# Nanobody changes at the surface of a Stappiaceae division inhibitor protein

The target was a division inhibitor protein from Stappiaceae, possibly a single domain of it.

Target sequence: MARPKVENAEIRESLLQAAEHRLRRQGSPRFSVTDLAADCRMSQSNVYRFFPNKAALMAGLAERWFEDVEVALQVEISAAESWQSKLAAFVRVQLVIKSERFDDDPDLFRAYLTLAGEHPEPVTIHVSRLRKMLEGILGAVFEGCELKRACELVEDATQLFRDPFLIARLRPRCTEERAEAVLAAVLSELEHPLVR

Starting nanobody sequence: QVQLVESGGGLVQAGGSLRLSCAASGFTVGIKNLAWFRRAPGKEREFVAAIRWYRGITFYTDSVKGRFTISRDHAKNTVSLQMNSLRPEDTAVYYCAAAKFYYDWDDADEYNYWGQGTRVTVSA

Predicted complex (target, then binder):
Amino acid sequence: MARPKVENAEIRESLLQAAEHRLRRQGSPRFSVTDLAADCRMSQSNVYRFFPNKAALMAGLAERWFEDVEVALQVEISAAESWQSKLAAFVRVQLVIKSERFDDDPDLFRAYLTLAGEHPEPVTIHVSRLRKMLEGILGAVFEGCELKRACELVEDATQLFRDPFLIARLRPRCTEERAEAVLAAVLSELEHPLVR
Amino acid sequence: QVQLVESGGGLVQAGGSLRLSCAASGFTVGIKNLAWFRRAPGKEREFVAAIRWYRGITFYTDSVKGRFTISRDHAKNTVSLQMNSLRPEDTAVYYCAAAKFYYDWDDADEYNYWGQGTRVTVSA
Repeated sequence: MARPKVENAEIRESLLQAAEHRLRRQGSPRFSVTDLAADCRMSQSNVYRFFPNKAALMAGLAERWFEDVEVALQVEISAAESWQSKLAAFVRVQLVIKSERFDDDPDLFRAYLTLAGEHPEPVTIHVSRLRKMLEGILGAVFEGCELKRACELVEDATQLFRDPFLIARLRPRCTEERAEAVLAAVLSELEHPLVR
Repeated sequence: QVQLVESGGGLVQAGGSLRLSCAASGFTVGIKNLAWFRRAPGKEREFVAAIRWYRGITFYTDSVKGRFTISRDHAKNTVSLQMNSLRPEDTAVYYCAAAKFYYDWDDADEYNYWGQGTRVTVSA
């Protein structure tokens, strides 16, 4: 007998995957909750238990899109030992996942950017979680206003490798080699500041 | 260039247990799903179980629910399949597979990387 919590997570994921599958095939969100219910062999009322309307379903896709990156970051940062290697993971994991998503299906990637623009709350939560991760990493060596300044330096310098809008527009520049070069410069500044 | 190597297969009596392991190497950042498929003699390959690599959400074919448990270990880059209450119809070559992109978890055609397989034989 399936456990209710595990079964609910499986069903919700099945619905989101069916929605994404239709988004990929159709190139637009021109499908209904009825279409999704049929895809998953569920009643419409059962689908509405998870997503009360199409807008909630679309917001759920955006949330999942961000959550995949967040969970991967948590795992990979935890596996790194030094604050320098944790910072490298913070940049590299975002670059690799987002650039591979773009290379696999650029039209779907852009559709997710549109969904994110239409649903600002998931974006705000995601950005806040990324900042908290960065603060956790740099908090090993900085505090107070110096921590804030260090976080801003990293964010500003590495934006090309983490911002999905920039990756979509400037993909050839978004490489691991370039990210490593920028990160080396940022680490040098953080460890040996030339300017106060 | 993910490379997958299965281990843990063997001969076991009905009602017994085995644990299969799959070691992943190469570029594992960005892997979405790992799965076990099996091919019984004279039959087509069928889905057994899958796990979201990072999120840990699991999926099982109906015939193994409650008996098999898929799990992963990020530190060792492994995925495991604990097989309990084994039956003769579980006899097959078991394959580990991995996918980096969006896909149907039970569709073998969606998996980019495959191991060579490990044989499991369940005697009556």

Every structure here was modelled, and every statement about binding is a prediction drawn from those models, not a measurement.

## CDR1 and CDR2 along the target helices

The first mutant, F27N in CDR1 (numbered sequentially along the chain), left predicted affinity about the same. The phenylalanine had only grazed target R92, and the asparagine found no lasting partner. Elsewhere, binder R52 gained a salt bridge to target D68 but lost its packing on E13 and its hydrogen bond to Q17. The ring apparently contributed little, and the starting design remained the running best.

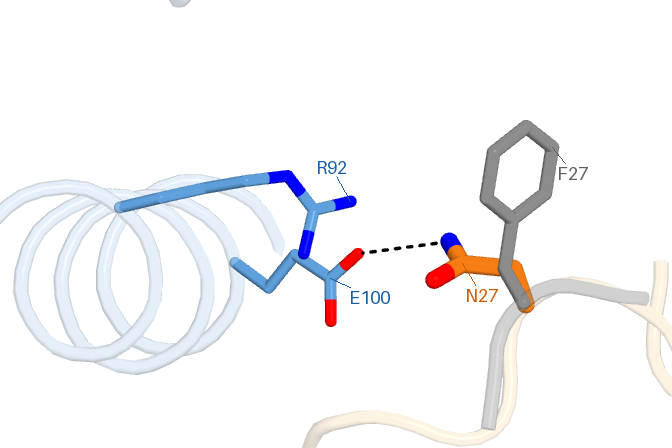
F27N near target R92 and E100, with the old side chain in gray, the new one in orange and target residues in blue. The close-ups each come from a single predicted structure, whose polar contacts are dashed; only those that persist from model to model count as bonds in the text.

With T58A in CDR2, the modelled interaction was essentially unchanged. Threonine and alanine both merely brushed target E10, which suggests that the hydroxyl was not needed. Binder V29 picked up packing on target V93, and binder Y102 on target R64 and D68, without evident benefit. The change was not kept.

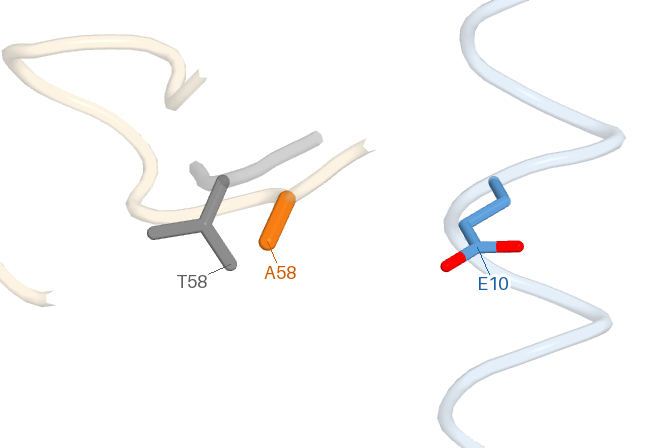
T58A beside target E10.

I57V, one position earlier, raised predicted affinity and became the running best. Isoleucine had rested against target E13, whereas valine, one carbon smaller, lay against both A9 and E13. Binder V29 also reached target V93, and binder Y103 gained a hydrogen bond to target D104. The smaller branched side chain may have let CDR2 settle more comfortably on this helix.

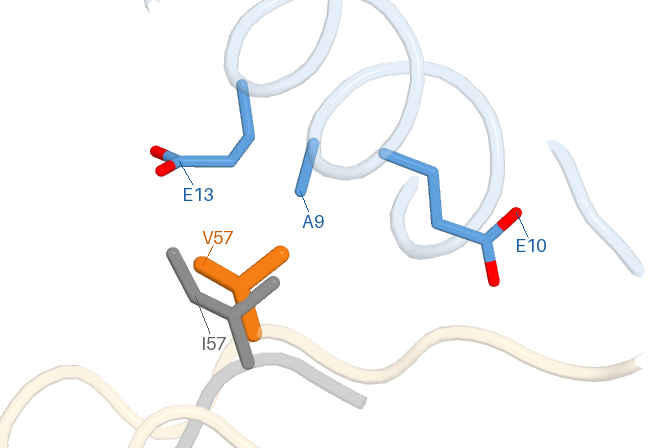
I57V with target A9, E10 and E13.

V29I in CDR1 made the modelled interaction stronger and was carried forward alongside V57. Valine had packed against target E76, V93, V96 and I97, a largely nonpolar patch, and isoleucine kept all of these except V93. The contacts alone did not explain the gain, though the extra carbon may have filled the space beside target V96 and I97 more snugly.

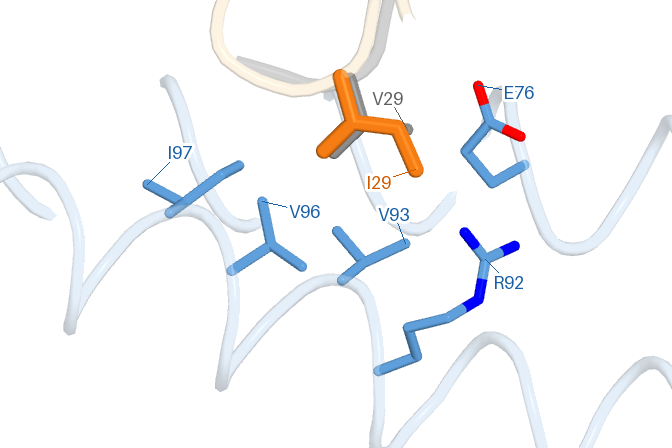
V29I among target E76, R92, V93, V96 and I97.

Predicted affinity fell sharply with T58Y in CDR2. Threonine had made only glancing contact with target E10, and the tyrosine mutant could not be placed reliably on the target, so it offered no contacts to interpret. Since alanine had been tolerated here, the bulk of the ring was a plausible cause.

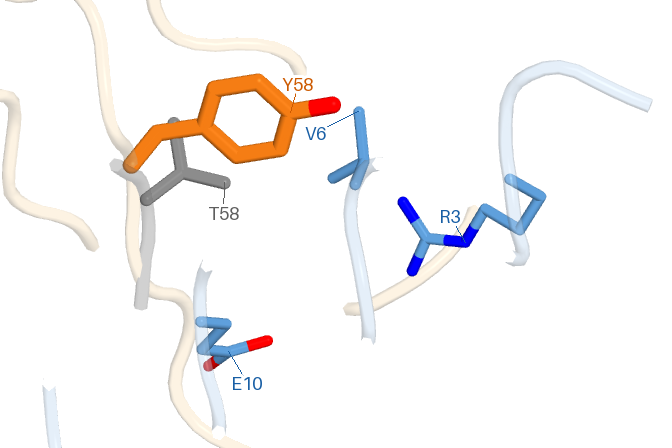
T58Y with target R3, V6 and E10.

R55K, also in CDR2, made the modelled interaction much weaker. Arginine had formed salt bridges with target E13 and D68 and packed against E67 and the like-charged R64. Lysine instead bridged to target E67 and lay against E67 and V71. Binder V57 lost its hold on target E13, while binder Y54 gained contacts with target V75 and E76. Although the charge was preserved, the loop seemed to have been drawn away from the E13 side of the site.

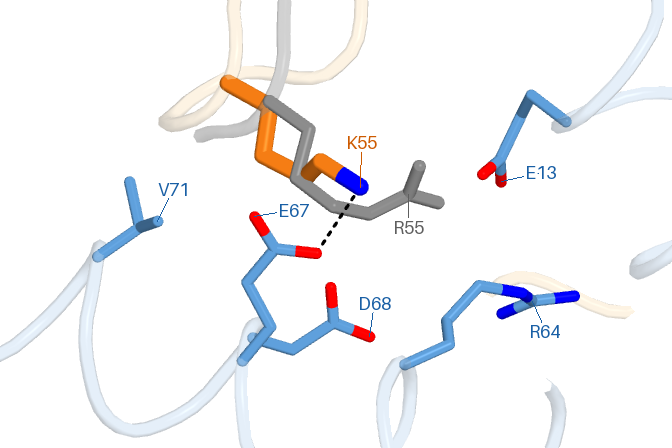
R55K among target E13, R64, E67, D68 and V71.

## CDR1 and the patch around target V96 and I97

I29T brought a large fall in predicted affinity. Where isoleucine had packed against target E76, V96 and I97, threonine only skimmed E76, R92 and V96. New packing of binder K32 on target D68 did not compensate. Threonine is shaped much like valine, which had packed well here, so its polar hydroxyl was probably a poor match for the patch.

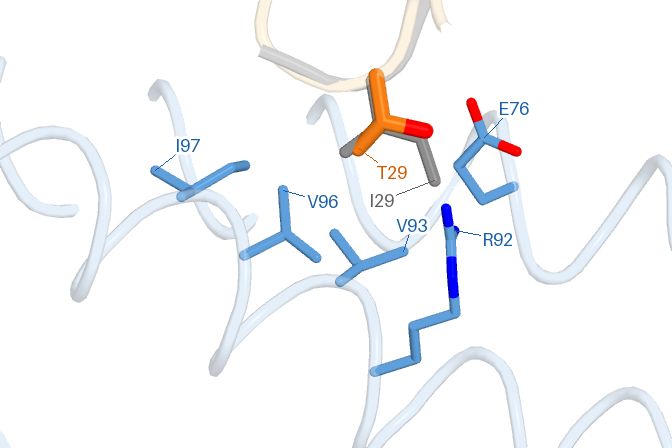
I29T with target E76, R92, V93, V96 and I97.

The modelled interaction also became far weaker with I29N. No trustworthy arrangement of the complex emerged to compare with isoleucine's packing on target E76, V96 and I97. Asparagine is fairly close to isoleucine in size but carries an amide that is costly to bury, again pointing to a need for a nonpolar side chain.

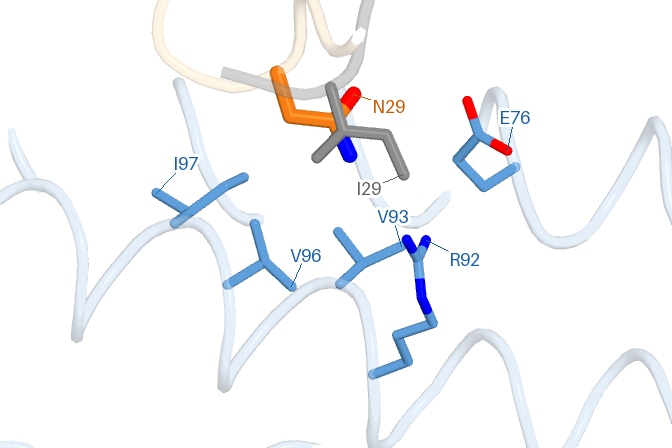
I29N with target E76, R92, V93, V96 and I97.

Next door, G30I lowered predicted affinity. Glycine had lightly touched target I97 and E100, and isoleucine packed against E100 while binder I29 added target V93. Binder R55, however, traded its salt bridge with target D68 for one with E67 and came near the positive R12. That rearrangement, or the loss of glycine's backbone freedom, may have outweighed the added packing.

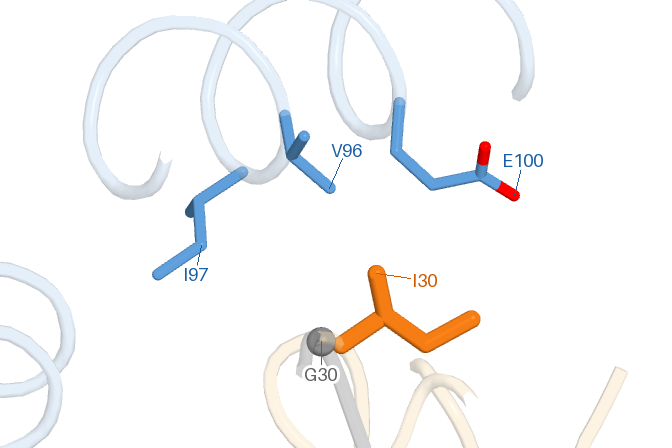
G30I beside target V96, I97 and E100.

## CDR2 and the acidic target residues E13, E67 and D68

R55A left the modelled interaction about as strong as that of the running best, and was not adopted. Alanine gave up arginine's salt bridges to target E13 and D68 and scarcely reached E67. Binder R52 took over the bridge to target D68 while losing its hydrogen bond to Q17, and binder W105 came off target S14. Arginine's bridges thus appeared dispensable, perhaps because binder R52 stood in and one repulsion from target R64 disappeared.

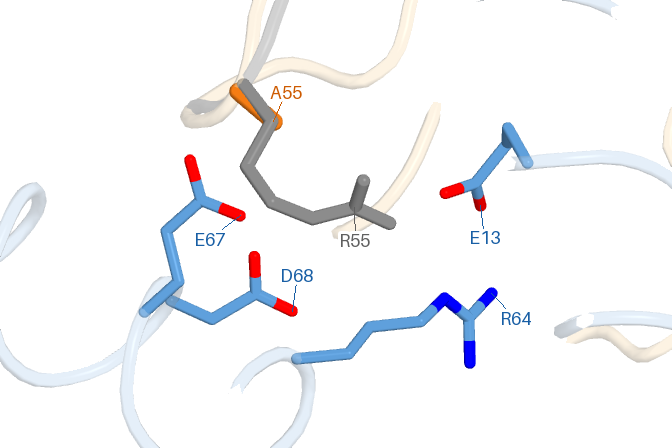
R55A with target E13, R64, E67 and D68.

With R55D, predicted affinity dropped steeply. The model gave no dependable placement for this mutant, so the explanation rested on chemistry alone. Aspartate put a negative charge where arginine had sat among target E13, E67 and D68, and probably introduced a repulsion that neutral alanine had avoided.

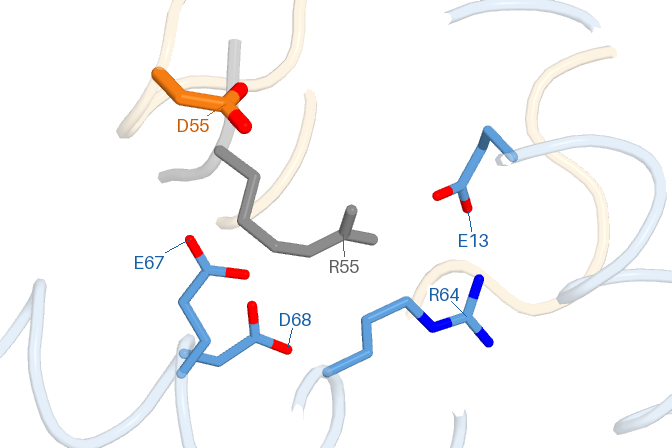
R55D with target E13, R64, E67 and D68.

R55G weakened the modelled interaction. Glycine lost arginine's bridges and made only faint contact with target E67 and D68, while binder R52 bridged to both and let go of target Q17. These contacts resembled those of the alanine mutant and did not account for the different outcome. Glycine may have left the loop too flexible.

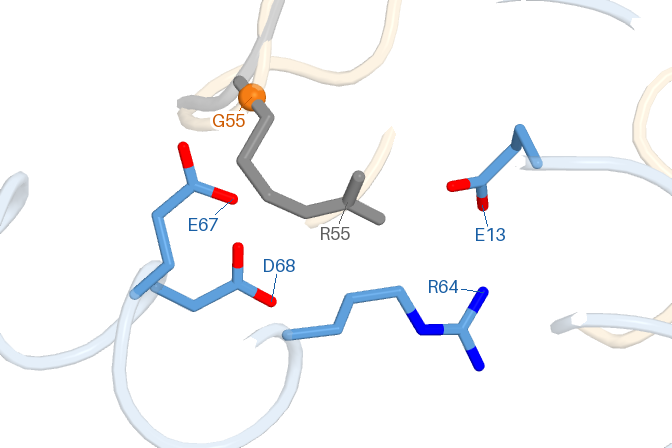
R55G near target E13, R64, E67 and D68.

## Packing positions in CDR1 and CDR2

Predicted affinity fell with I29Y in CDR1. Tyrosine retained isoleucine's contacts with target E76, V96 and I97 and added V93, but binder F27 lost target V96 and binder K100 lost its salt bridge to target E100. Binder R55 also switched its bridge from target D68 to E67 and approached R12. The ring seemed able to cover the patch only by disturbing other contacts.

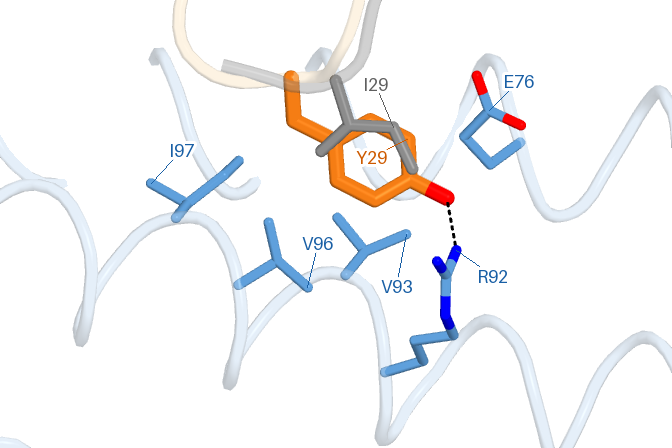
I29Y among target E76, R92, V93, V96 and I97.

V57H in CDR2 left the modelled interaction much weaker. Histidine packed against target E13 as valine had, but binder R55 lost its bridge to target E13 and its packing on R64, and gained a bridge to E67. Binder Y54 reached target V75 and E76, as it had with R55K. The larger, more polar ring may have displaced the loop, consistent with the earlier preference for valine over isoleucine.

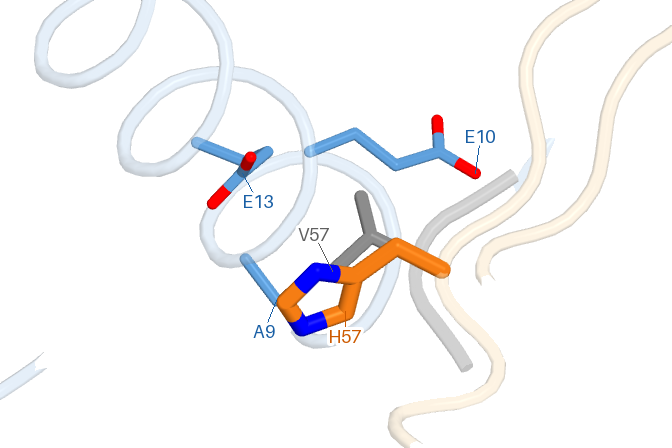
V57H beside target A9, E10 and E13.

## CDR3 and its neighbouring loops

Y102N in CDR3 raised predicted affinity and joined V57 and I29 in the running best. Tyrosine had packed against target R64 and D68, with a hydrogen bond to D68 and a backbone hydrogen bond to Q17. Asparagine held no persistent contact at all. However, binder Y103 gained packing on target E20 and L108, and binder K32 was no longer close to the like-charged target R101. Removing the ring may have freed neighbouring residues to fit better.

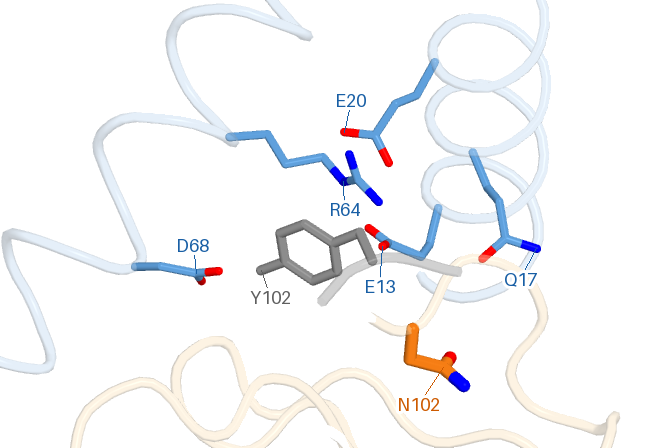
Y102N with target E13, Q17, E20, R64 and D68.

With Y54R in CDR2, the modelled interaction became far weaker. Tyrosine had lain across target D68, V71 and A72, while the position of the arginine mutant on the target remained uncertain. A flat ring probably suited the small nonpolar side chains there better than a flexible, charged one did, despite the acidic residues nearby.

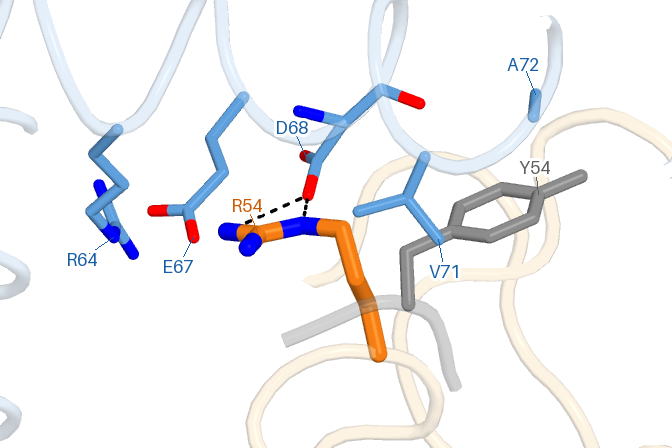
Y54R with target R64, E67, D68, V71 and A72.

D104H in the binder's CDR3 caused a large drop in predicted affinity. Aspartate had hydrogen-bonded to target H21, whereas histidine simply rested against it. Farther away, binder I29 lost target E76, binder R55 lost its packing on target E67, and binder Y54 exchanged target D68 for V75. Both the missing hydrogen bond and this wider shift could have contributed.

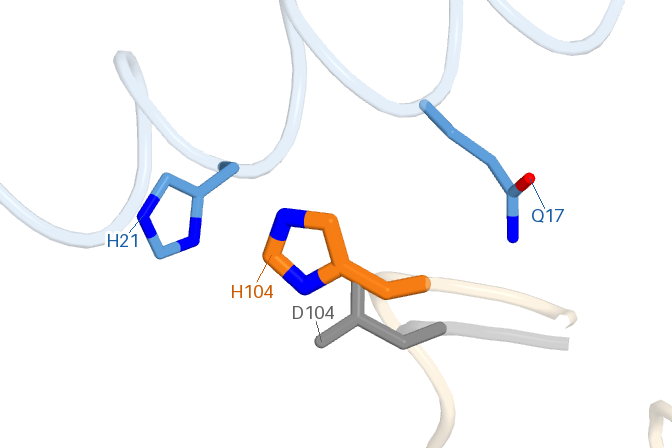
Binder change D104H beside target Q17 and H21.

F27Y in CDR1 made no appreciable difference to predicted affinity and was not kept. In the running best, phenylalanine packed against target V96, while tyrosine only brushed R92. Binder F101 gained packing on target R101, but the hydrogen bonds from binder Y103 to target D104 and from binder D104 to target H21 were lost. This suggested that losing the H21 bond was not, by itself, enough to explain the D104H result.

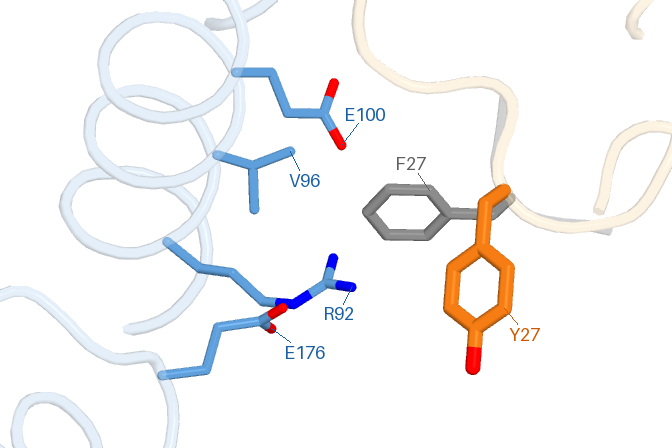
F27Y with target R92, V96, E100 and E176.

## The whole interface

The best design overall combined V29I, I57V and Y102N, and its modelled interaction was far stronger than that of the starting nanobody.

Final nanobody sequence: QVQLVESGGGLVQAGGSLRLSCAASGFTIGIKNLAWFRRAPGKEREFVAAIRWYRGVTFYTDSVKGRFTISRDHAKNTVSLQMNSLRPEDTAVYYCAAAKFNYDWDDADEYNYWGQGTRVTVSA

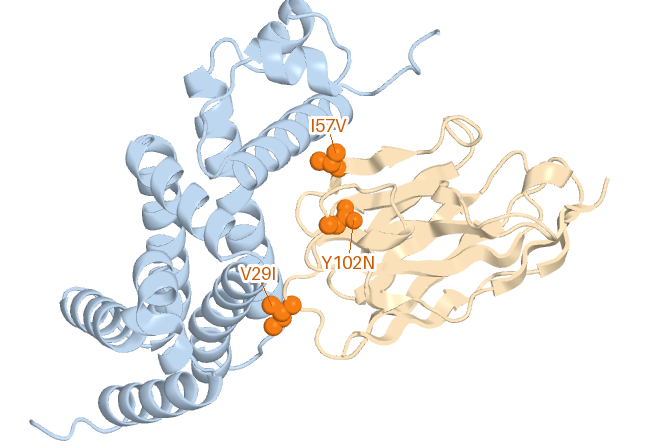
The final complex, with the target in pale blue, the binder in pale orange and the side chains that differ from the start as orange spheres.

In CDR1, the predictions favored a medium-sized nonpolar side chain at binder position 29, facing target E76, V96 and I97. Isoleucine did best, tyrosine lowered predicted affinity, and threonine or asparagine lowered it greatly. Glycine was preferred to isoleucine at binder position 30, while position 27 tolerated both changes tried.

In CDR2, they favored compact valine at binder position 57 against target A9 and E13, tyrosine at 54 over target V71 and A72, and a small residue at 58. Binder position 55 accepted arginine or alanine, but not lysine, aspartate or glycine, so charge alone was a poor guide. Histidine at 57, tyrosine at 58 and arginine at 54 were all changes to avoid.

In CDR3, the predictions favored asparagine over tyrosine at binder position 102, with binder Y103 packed against target E20, R24 and L108, and aspartate over histidine at binder position 104. The final model also drew on binder residues that were never varied: R52 and F59 on target E13, W105 on target S14 and Q17, framework H74 on target V75, and K32 and K100 in salt bridges with target E20 and E100, respectively. Overall, the predictions favored side chains that fitted their own patch and left room for their neighbours, since extra local contacts did not reliably strengthen the modelled interaction.